The binder, an antibody Fv, covers a largely acidic stretch of helix and two neighbouring loops on a Streptomyces acyl carrier protein. Structures and binding effects here are all model predictions, and experiments might show something different.

Target sequence: MTDTTTALDAALVPDVIGKLVHCLAPAKRDITPTTRFISDLAYHSLAMAELGYIVEDLFELDALPYEQTMGLETVQDIVELIQKHLEAGEGTMPTAEQVQMALAPHGGDWPLAG

Starting design: VH: EVQLQESGPSLVKPSQTLSLTCSVTGDSVTNGRWSWIRKFPGNKLEYMGYIDNSGRTYYHPSLKSRISITRDTSKNQYYLQLNSVTTEDTATYYCARGGLKYWGQGTSVTVSS VL: DIVLTQSPATLSVTPGDSVSLSCRASQSIDRYLHWYQQKSHESPRLLIKYASMLVSGIPSRFSGSGSGTDFTLSINSVETEDFGMYFCQQSRELPYTFGGGTKLEIK

Predicted starting complex, target first:
Amino acid sequence: MTDTTTALDAALVPDVIGKLVHCLAPAKRDITPTTRFISDLAYHSLAMAELGYIVEDLFELDALPYEQTMGLETVQDIVELIQKHLEAGEGTMPTAEQVQMALAPHGGDWPLAG
Amino acid sequence: EVQLQESGPSLVKPSQTLSLTCSVTGDSVTNGRWSWIRKFPGNKLEYMGYIDNSGRTYYHPSLKSRISITRDTSKNQYYLQLNSVTTEDTATYYCARGGLKYWGQGTSVTVSS
Amino acid sequence: DIVLTQSPATLSVTPGDSVSLSCRASQSIDRYLHWYQQKSHESPRLLIKYASMLVSGIPSRFSGSGSGTDFTLSINSVETEDFGMYFCQQSRELPYTFGGGTKLEIK
């Protein structure tokens, strides 16, 4: 039984980010590491900002400096940014419940083990 | 769901050390950022600091010389220690987790002779 | 430290009135501003995060707006359960800081 109160494995960062990016995307496409926010998913500045705040909230990150977010073009760019912070001991992996709560307002779902 | 509960003395004498415990259920104290906040008489709130998932701490600069935040993972608790208290440390103390979404009930501490 | 200034200090209203509470930051905090309600003998309850994102389970009569230095919490048609203290809090940088609060009380 996977505990919904236990932090998800950090290896799941790509999966969590992929679901968030898909749920918030103005244009729905299959998500791969090379998927581009603007040209593939039609992200506008408001959608990018909302994605940013949801990611910071979910992974418990401090507000990211502009230079860390400048040039984020692909899904993998965000995945690598988050992984870098987690490896430095900044931020925290969410639980399955926390991911589900972040996805639900946008029509997404995270399988709760159980 | 994550739940937090503060415990400790309600009365501490000046110059002593204030020690409070936050008991956590519904999540591991090694998962997340675990904070202490206090509310002074007159409704002024002060963020005191945190301990994070890796055990690193942050302390408010005005408290840095007197504050310690620690944890005990086997008990799923984290702690506030505030040395050399004065009457100005009289407040309600809260523990909180995450982006300050989950709060304990608060515990009232009076520093008085 | 980033200073948050809330106004008015006290707002007296009748149930059914609509109100706006102000929070101003001493420097830009982008949208890293959050609103809390605290009733007597309770812990703070998060209402709005990131200036305008309503927290799940909070009634839709609550809304938030603003960016930069000027922020507003609005309550459409105040209900008797809404009376209490309201605080803003910034998370743009450590230490996190809180506003001095606005007391919403019955007229």

Numbering is sequential along each chain. Binder residues carry VH or VL, and unlabelled residues belong to the target. At the start, VL lies against the helix around Tyr53, Glu56 and Asp57, both chains meet the loop containing Glu60 and Asp62, and VH reaches the loop around Gly89. The starting design serves as the current lead until a variant improves on it.

Trial 1 changes VH aspartate 27 to serine and VH glycine 98 to asparagine, which graze Thr5 and Glu60 respectively. Scored against the target, the variant shows a large predicted loss in affinity. No reliable pose emerges, and neither replacement can be singled out.

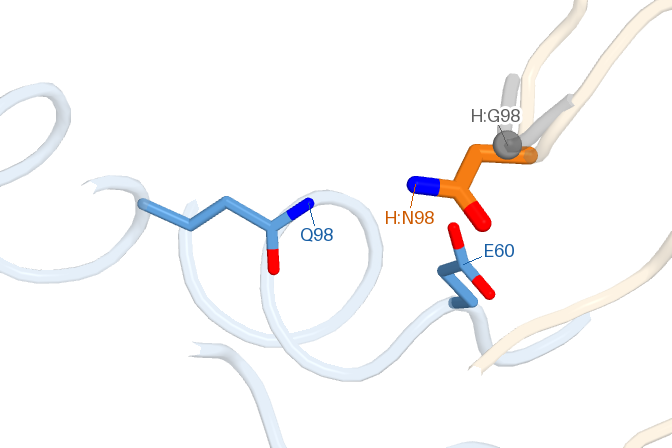
VH glycine 98 to asparagine, overlaid near Glu60 and Gln98, with old side chains gray, new ones orange and target residues blue. These views use one predicted model apiece and draw its polar contacts as dashes; only those that persist from model to model count as bonds in the text.

Trial 2 changes VH asparagine 31 to serine and VH asparagine 53 to tyrosine. The first brushes Thr5, Ala7, Thr92 and Met93, while the second hydrogen-bonds to the Gly91 backbone. Swap these in and the binder is predicted to end up much weaker. Its placement becomes uncertain, perhaps because the ring crowds the target loop.

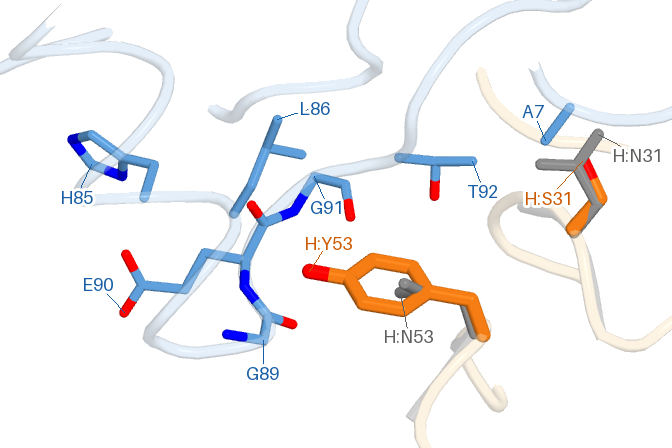
VH asparagine 53 to tyrosine and VH asparagine 31 to serine, overlaid near Ala7 and Gly91.

Trial 3 changes VH glycine 32 to asparagine and VH arginine 33 to glutamate. The glycine skims Glu60 and Thr92; the arginine makes a backbone hydrogen bond to Glu60 and a salt bridge with Asp62. In the model, this pair strongly disfavors binding. There is no dependable pose, and charge reversal beside two acids is a plausible cause.

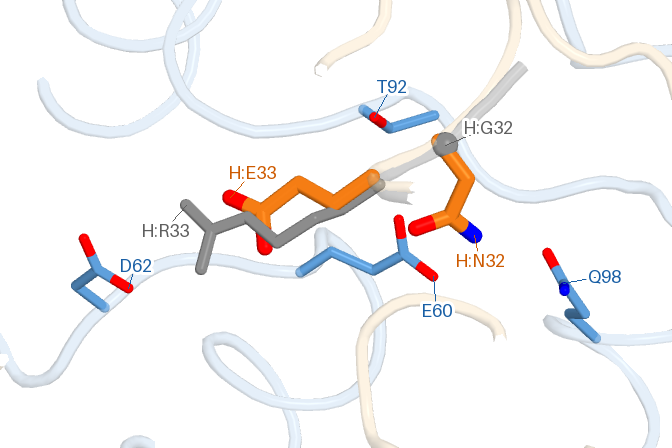
VH arginine 33 to glutamate and VH glycine 32 to asparagine, overlaid near Glu60 and Asp62.

Trial 4 changes VL leucine 94 to lysine, in CDR-L3, where the leucine only brushes Asp62. The variant scores a predicted gain in affinity and becomes the current lead. The lysine forms a salt bridge with Asp62, and VH Ser54 gains a hydrogen bond to the Gly89 backbone. A positive charge probably suits this carboxylate better than a hydrocarbon does.

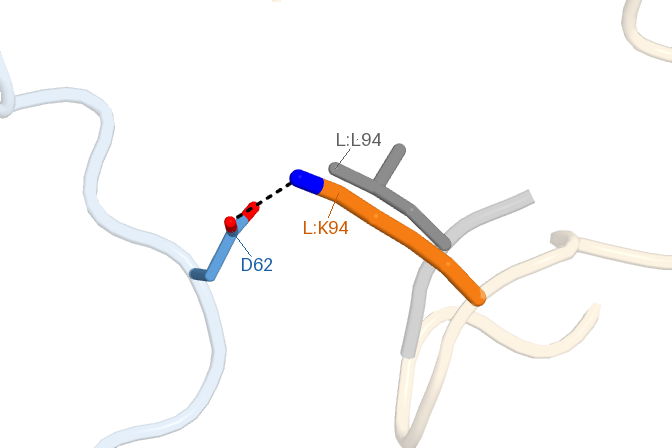
VL leucine 94 to lysine beside Asp62.

Trial 5 changes VL aspartate 30 to tryptophan, at a light contact with Tyr53. With it, the binder is expected to be weaker. The pose changes and the tryptophan finds no lasting partner, so its bulk apparently adds no useful packing.

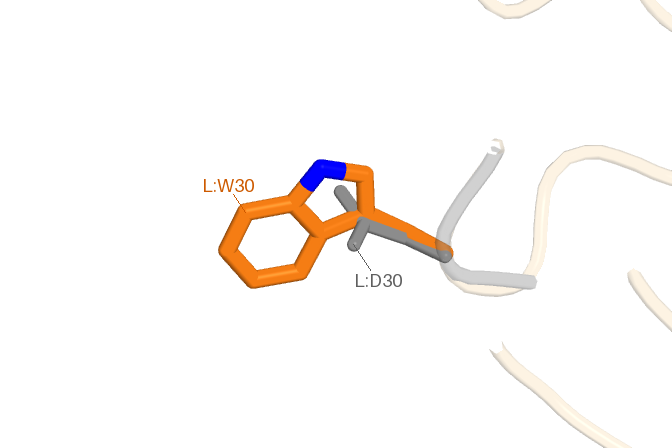
VL aspartate 30 to tryptophan, overlaid, with no target residue in range.

Trial 6 changes VH arginine 56 to glutamine and VL lysine 94 to arginine. VH Arg56 skims Ala88, Gly89 and Glu90, while VL Lys94 pairs with Asp62. Together the replacements heavily disfavor modelled binding. No trustworthy pose remains, and either lost charge at the first site or altered shape at the second could be responsible.

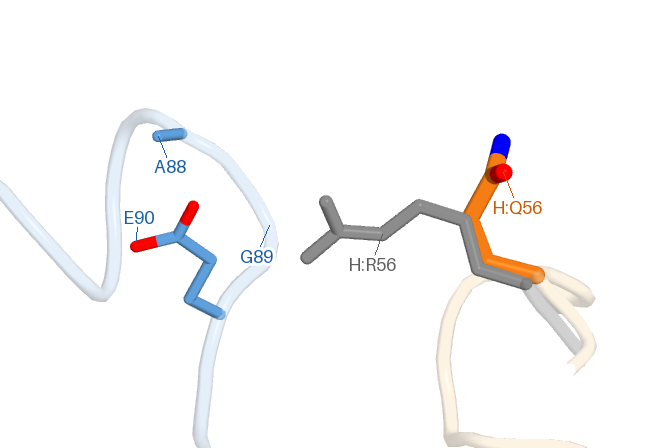
VH arginine 56 to glutamine, overlaid near Ala88, Gly89 and Glu90.

Trial 7 changes VH arginine 97 to tyrosine, in CDR-H3, where the arginine forms a salt bridge with Glu60. The computed result is a loss in affinity. The tyrosine makes no stable contact, the pose shifts, and VH Asn53 loses its bond to Gly91. The salt bridge likely helps hold the binder in register.

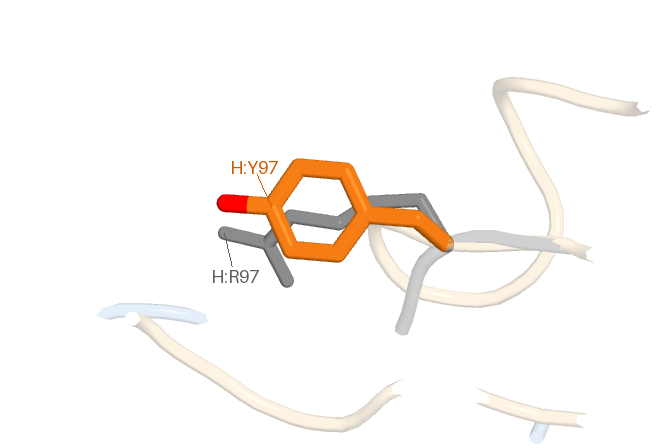
VH arginine 97 to tyrosine, overlaid, with no target residue in range.

Trial 8 changes VH glycine 32 to valine and VL tyrosine 50 to phenylalanine. The glycine grazes Glu60 and Thr92, and the tyrosine rests on Tyr53 and Asp57. Swapping them in gives a much weaker predicted binder. Both new residues pack against those same partners, and VL Arg31 gains a backbone bond to Tyr53, but VH Arg33 loses its backbone bond to Glu60. The valine may displace its neighbour, though the missing hydroxyl could also matter.

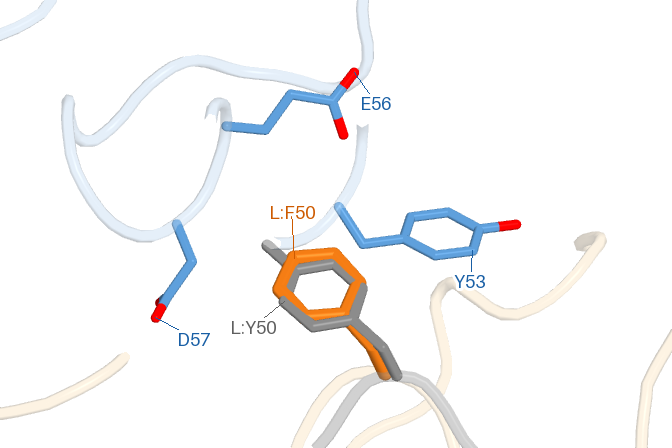
VL tyrosine 50 to phenylalanine beside Tyr53, Glu56 and Asp57.

Trial 9 changes VH asparagine 53 to aspartate, at the hydrogen bond to the Gly91 backbone. This replacement strongly disfavors binding in the model. The binder sits differently, with the aspartate making no persistent contact. Aspartate lacks the amide's hydrogen-bond donor, and its charge may be unwelcome near Glu90.

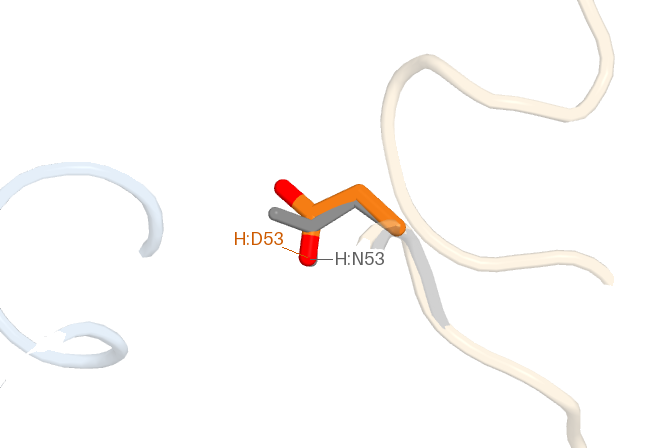
VH asparagine 53 to aspartate, overlaid, with no target residue in range.

Trial 10 changes VH glycine 26 to threonine and VL aspartate 30 to glutamate, which brush Thr5 and Tyr53 respectively. Predicted affinity is about unchanged, and the current lead stays. The threonine has no regular partner, the glutamate still only grazes Tyr53, and VH Arg56 gains a salt bridge with Glu90. These edge positions seem to tolerate modest changes.

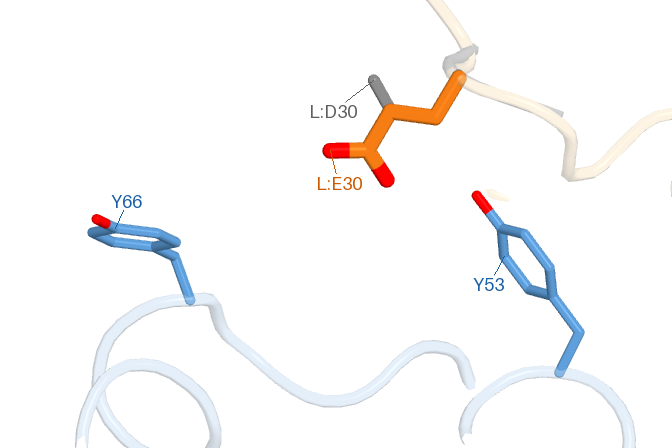
VL aspartate 30 to glutamate near Tyr53 and Tyr66.

Trial 11 changes VH glycine 26 to asparagine and VH aspartate 52 to arginine, which skim Thr5 and Gly89 respectively. Swap these in and the binder is predicted to be stronger, so it becomes the current lead. The asparagine holds no contact, but the arginine bonds to the Glu60 backbone, pairs with Asp62 and lies against Glu90. VH Arg56 gains a salt bridge with Glu90 and VL Arg31 a backbone bond to Tyr53, while VH Asn53 releases Gly91. Linking the two target loops may help, although the arginine is not tested alone.

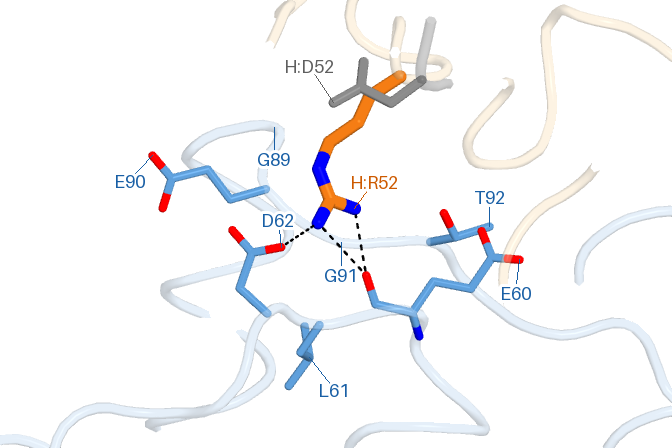
VH aspartate 52 to arginine among Glu60, Asp62 and Glu90.

Trial 12 changes VH arginine 56 to tyrosine and VL tyrosine 50 to asparagine. The arginine engages the Ala88 backbone, Gly89 and Glu90, and the tyrosine covers Tyr53 and Asp57. The pair sharply disfavors computed binding. VH Tyr56 merely grazes Gly89, and VL Asn50 keeps only Tyr53. A new bond from VL Arg92 to the Leu64 backbone apparently cannot offset thinner contact at both sites.

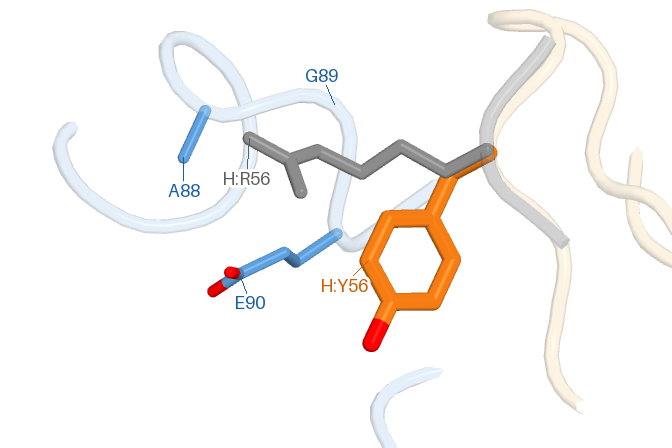
VH arginine 56 to tyrosine near Ala88, Gly89 and Glu90.

Trial 13 changes VL aspartate 30 to asparagine and VL serine 91 to phenylalanine, which lightly touch Tyr53 and Ala63 respectively. The variant scores a large predicted loss in affinity. It has no reliable pose, leaving no contacts to explain the result.

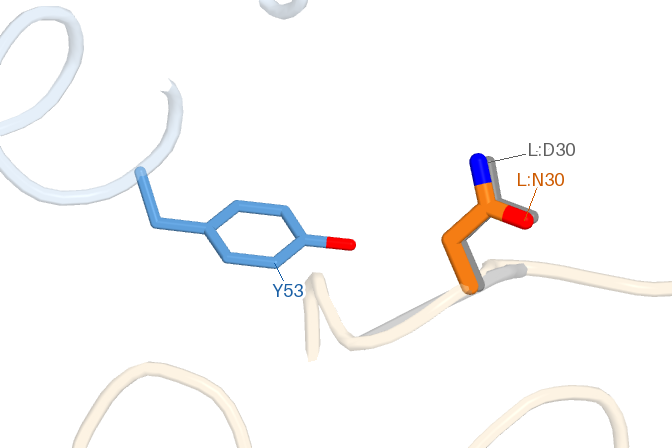
VL aspartate 30 to asparagine, overlaid near Tyr53.

Trial 14 changes VH asparagine 31 to arginine and VH arginine 52 to glutamate. The asparagine brushes Ala7, Thr92, Met93 and Thr95, and the arginine spans Glu60, Asp62 and Glu90. With both swapped in, the binder is expected to bind much like the current lead, which is retained. VH Arg31 grazes Thr5 and Ala7, and VH Glu52 only Gly89. VH Asn53 regains Gly91, but VH Arg33 and VH Ser54 lose hydrogen bonds and VH Arg56 loses packing on Glu90. The contacts do not explain this tolerance, which suggests that positive charge at VH 52 is dispensable.

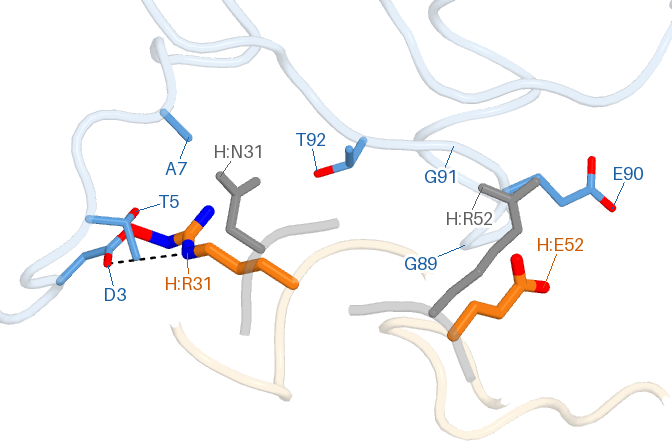
VH arginine 52 to glutamate and VH asparagine 31 to arginine near Thr5, Ala7 and Gly89.

Trial 15 changes VH arginine 52 to tyrosine and VH glycine 99 to lysine. The arginine contacts Glu60, Asp62 and Glu90, while the glycine skims Glu60. These replacements favor binding in the model, and the variant becomes the current lead. The tyrosine bonds to the Glu60 and Glu90 backbones and packs along Glu90, Gly91 and Thr92. The lysine lies against Glu60 and Leu61, bonding to the Leu61 backbone. VH Asn31 also settles on Ala7, and VH Tyr50 on Asp62. A closer fit probably helps, with each replacement's share unknown.

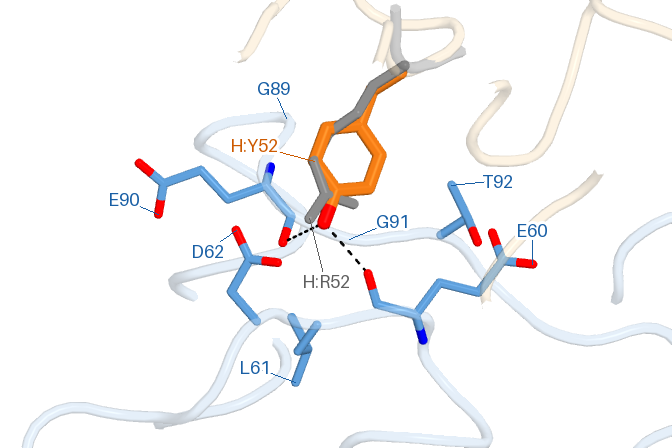
VH arginine 52 to tyrosine among Glu60, Glu90, Gly91 and Thr92.

Trial 16 changes VL arginine 31 to leucine and VL tyrosine 32 to asparagine. The arginine packs against Tyr53 and makes a backbone bond to it; the tyrosine contacts Tyr53, Glu56 and Ala63, hydrogen-bonding to Glu56. The variant shows a large computed loss in affinity. The leucine only brushes Ser45 and Ala49, and the asparagine keeps no contact. VL Asp30 meets Tyr66 and VL Met53 meets Glu50, but VH Asn31 leaves Ala7 and VH Tyr52 loses its Glu90 bond. Weakening the hold on the helix seems to unsettle both chains.

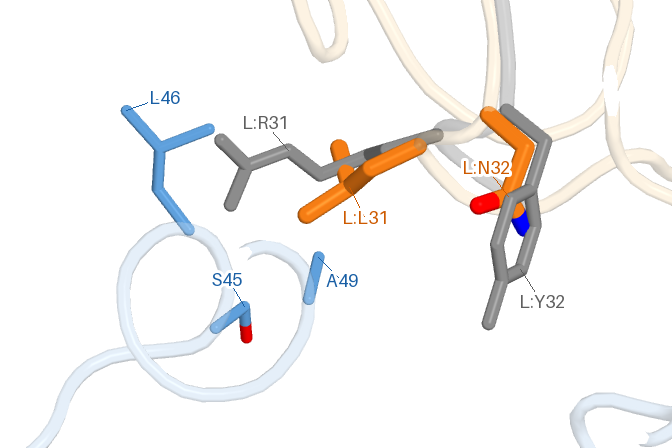
VL arginine 31 to leucine and VL tyrosine 32 to asparagine, overlaid near Ser45, Leu46 and Ala49.

The best design is the trial 15 variant, carrying VH Asn26, VH Tyr52, VH Lys99 and VL Lys94. It is predicted to bind far better than the start, with a confidently modelled interface.

Final design: VH: EVQLQESGPSLVKPSQTLSLTCSVTNDSVTNGRWSWIRKFPGNKLEYMGYIYNSGRTYYHPSLKSRISITRDTSKNQYYLQLNSVTTEDTATYYCARGKLKYWGQGTSVTVSS VL: DIVLTQSPATLSVTPGDSVSLSCRASQSIDRYLHWYQQKSHESPRLLIKYASMLVSGIPSRFSGSGSGTDFTLSINSVETEDFGMYFCQQSREKPYTFGGGTKLEIK

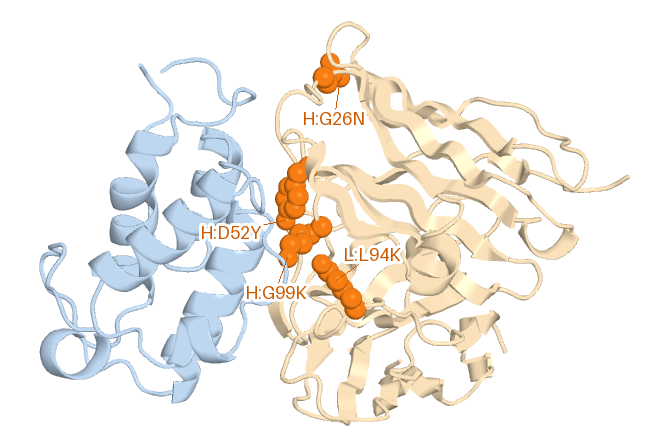
The whole final complex, with the target pale blue, the binder pale orange and side chains that differ from the start as orange spheres.

Against this target, the predictions favor positive side chains around the acids: VH Arg97 at Glu60, VH Arg33 and VL Lys94 at Asp62, VH Arg56 at Glu90, and VL Lys49 at Asp57. They also favor residues that combine packing with backbone hydrogen bonds, as VH Tyr52 and VH Lys99 do. On the helix, the preferred surface is broad and polar, with VL Arg31, VL Tyr32 and VL Tyr50 around Tyr53.

The clearest things to avoid, each tested alone, are tyrosine at VH 97, aspartate at VH 53 and tryptophan at VL 30. Paired trials also caution against enlarging VH Gly32, removing the charge at VH 33 or VH 56, and shrinking the VL tyrosines that face the helix.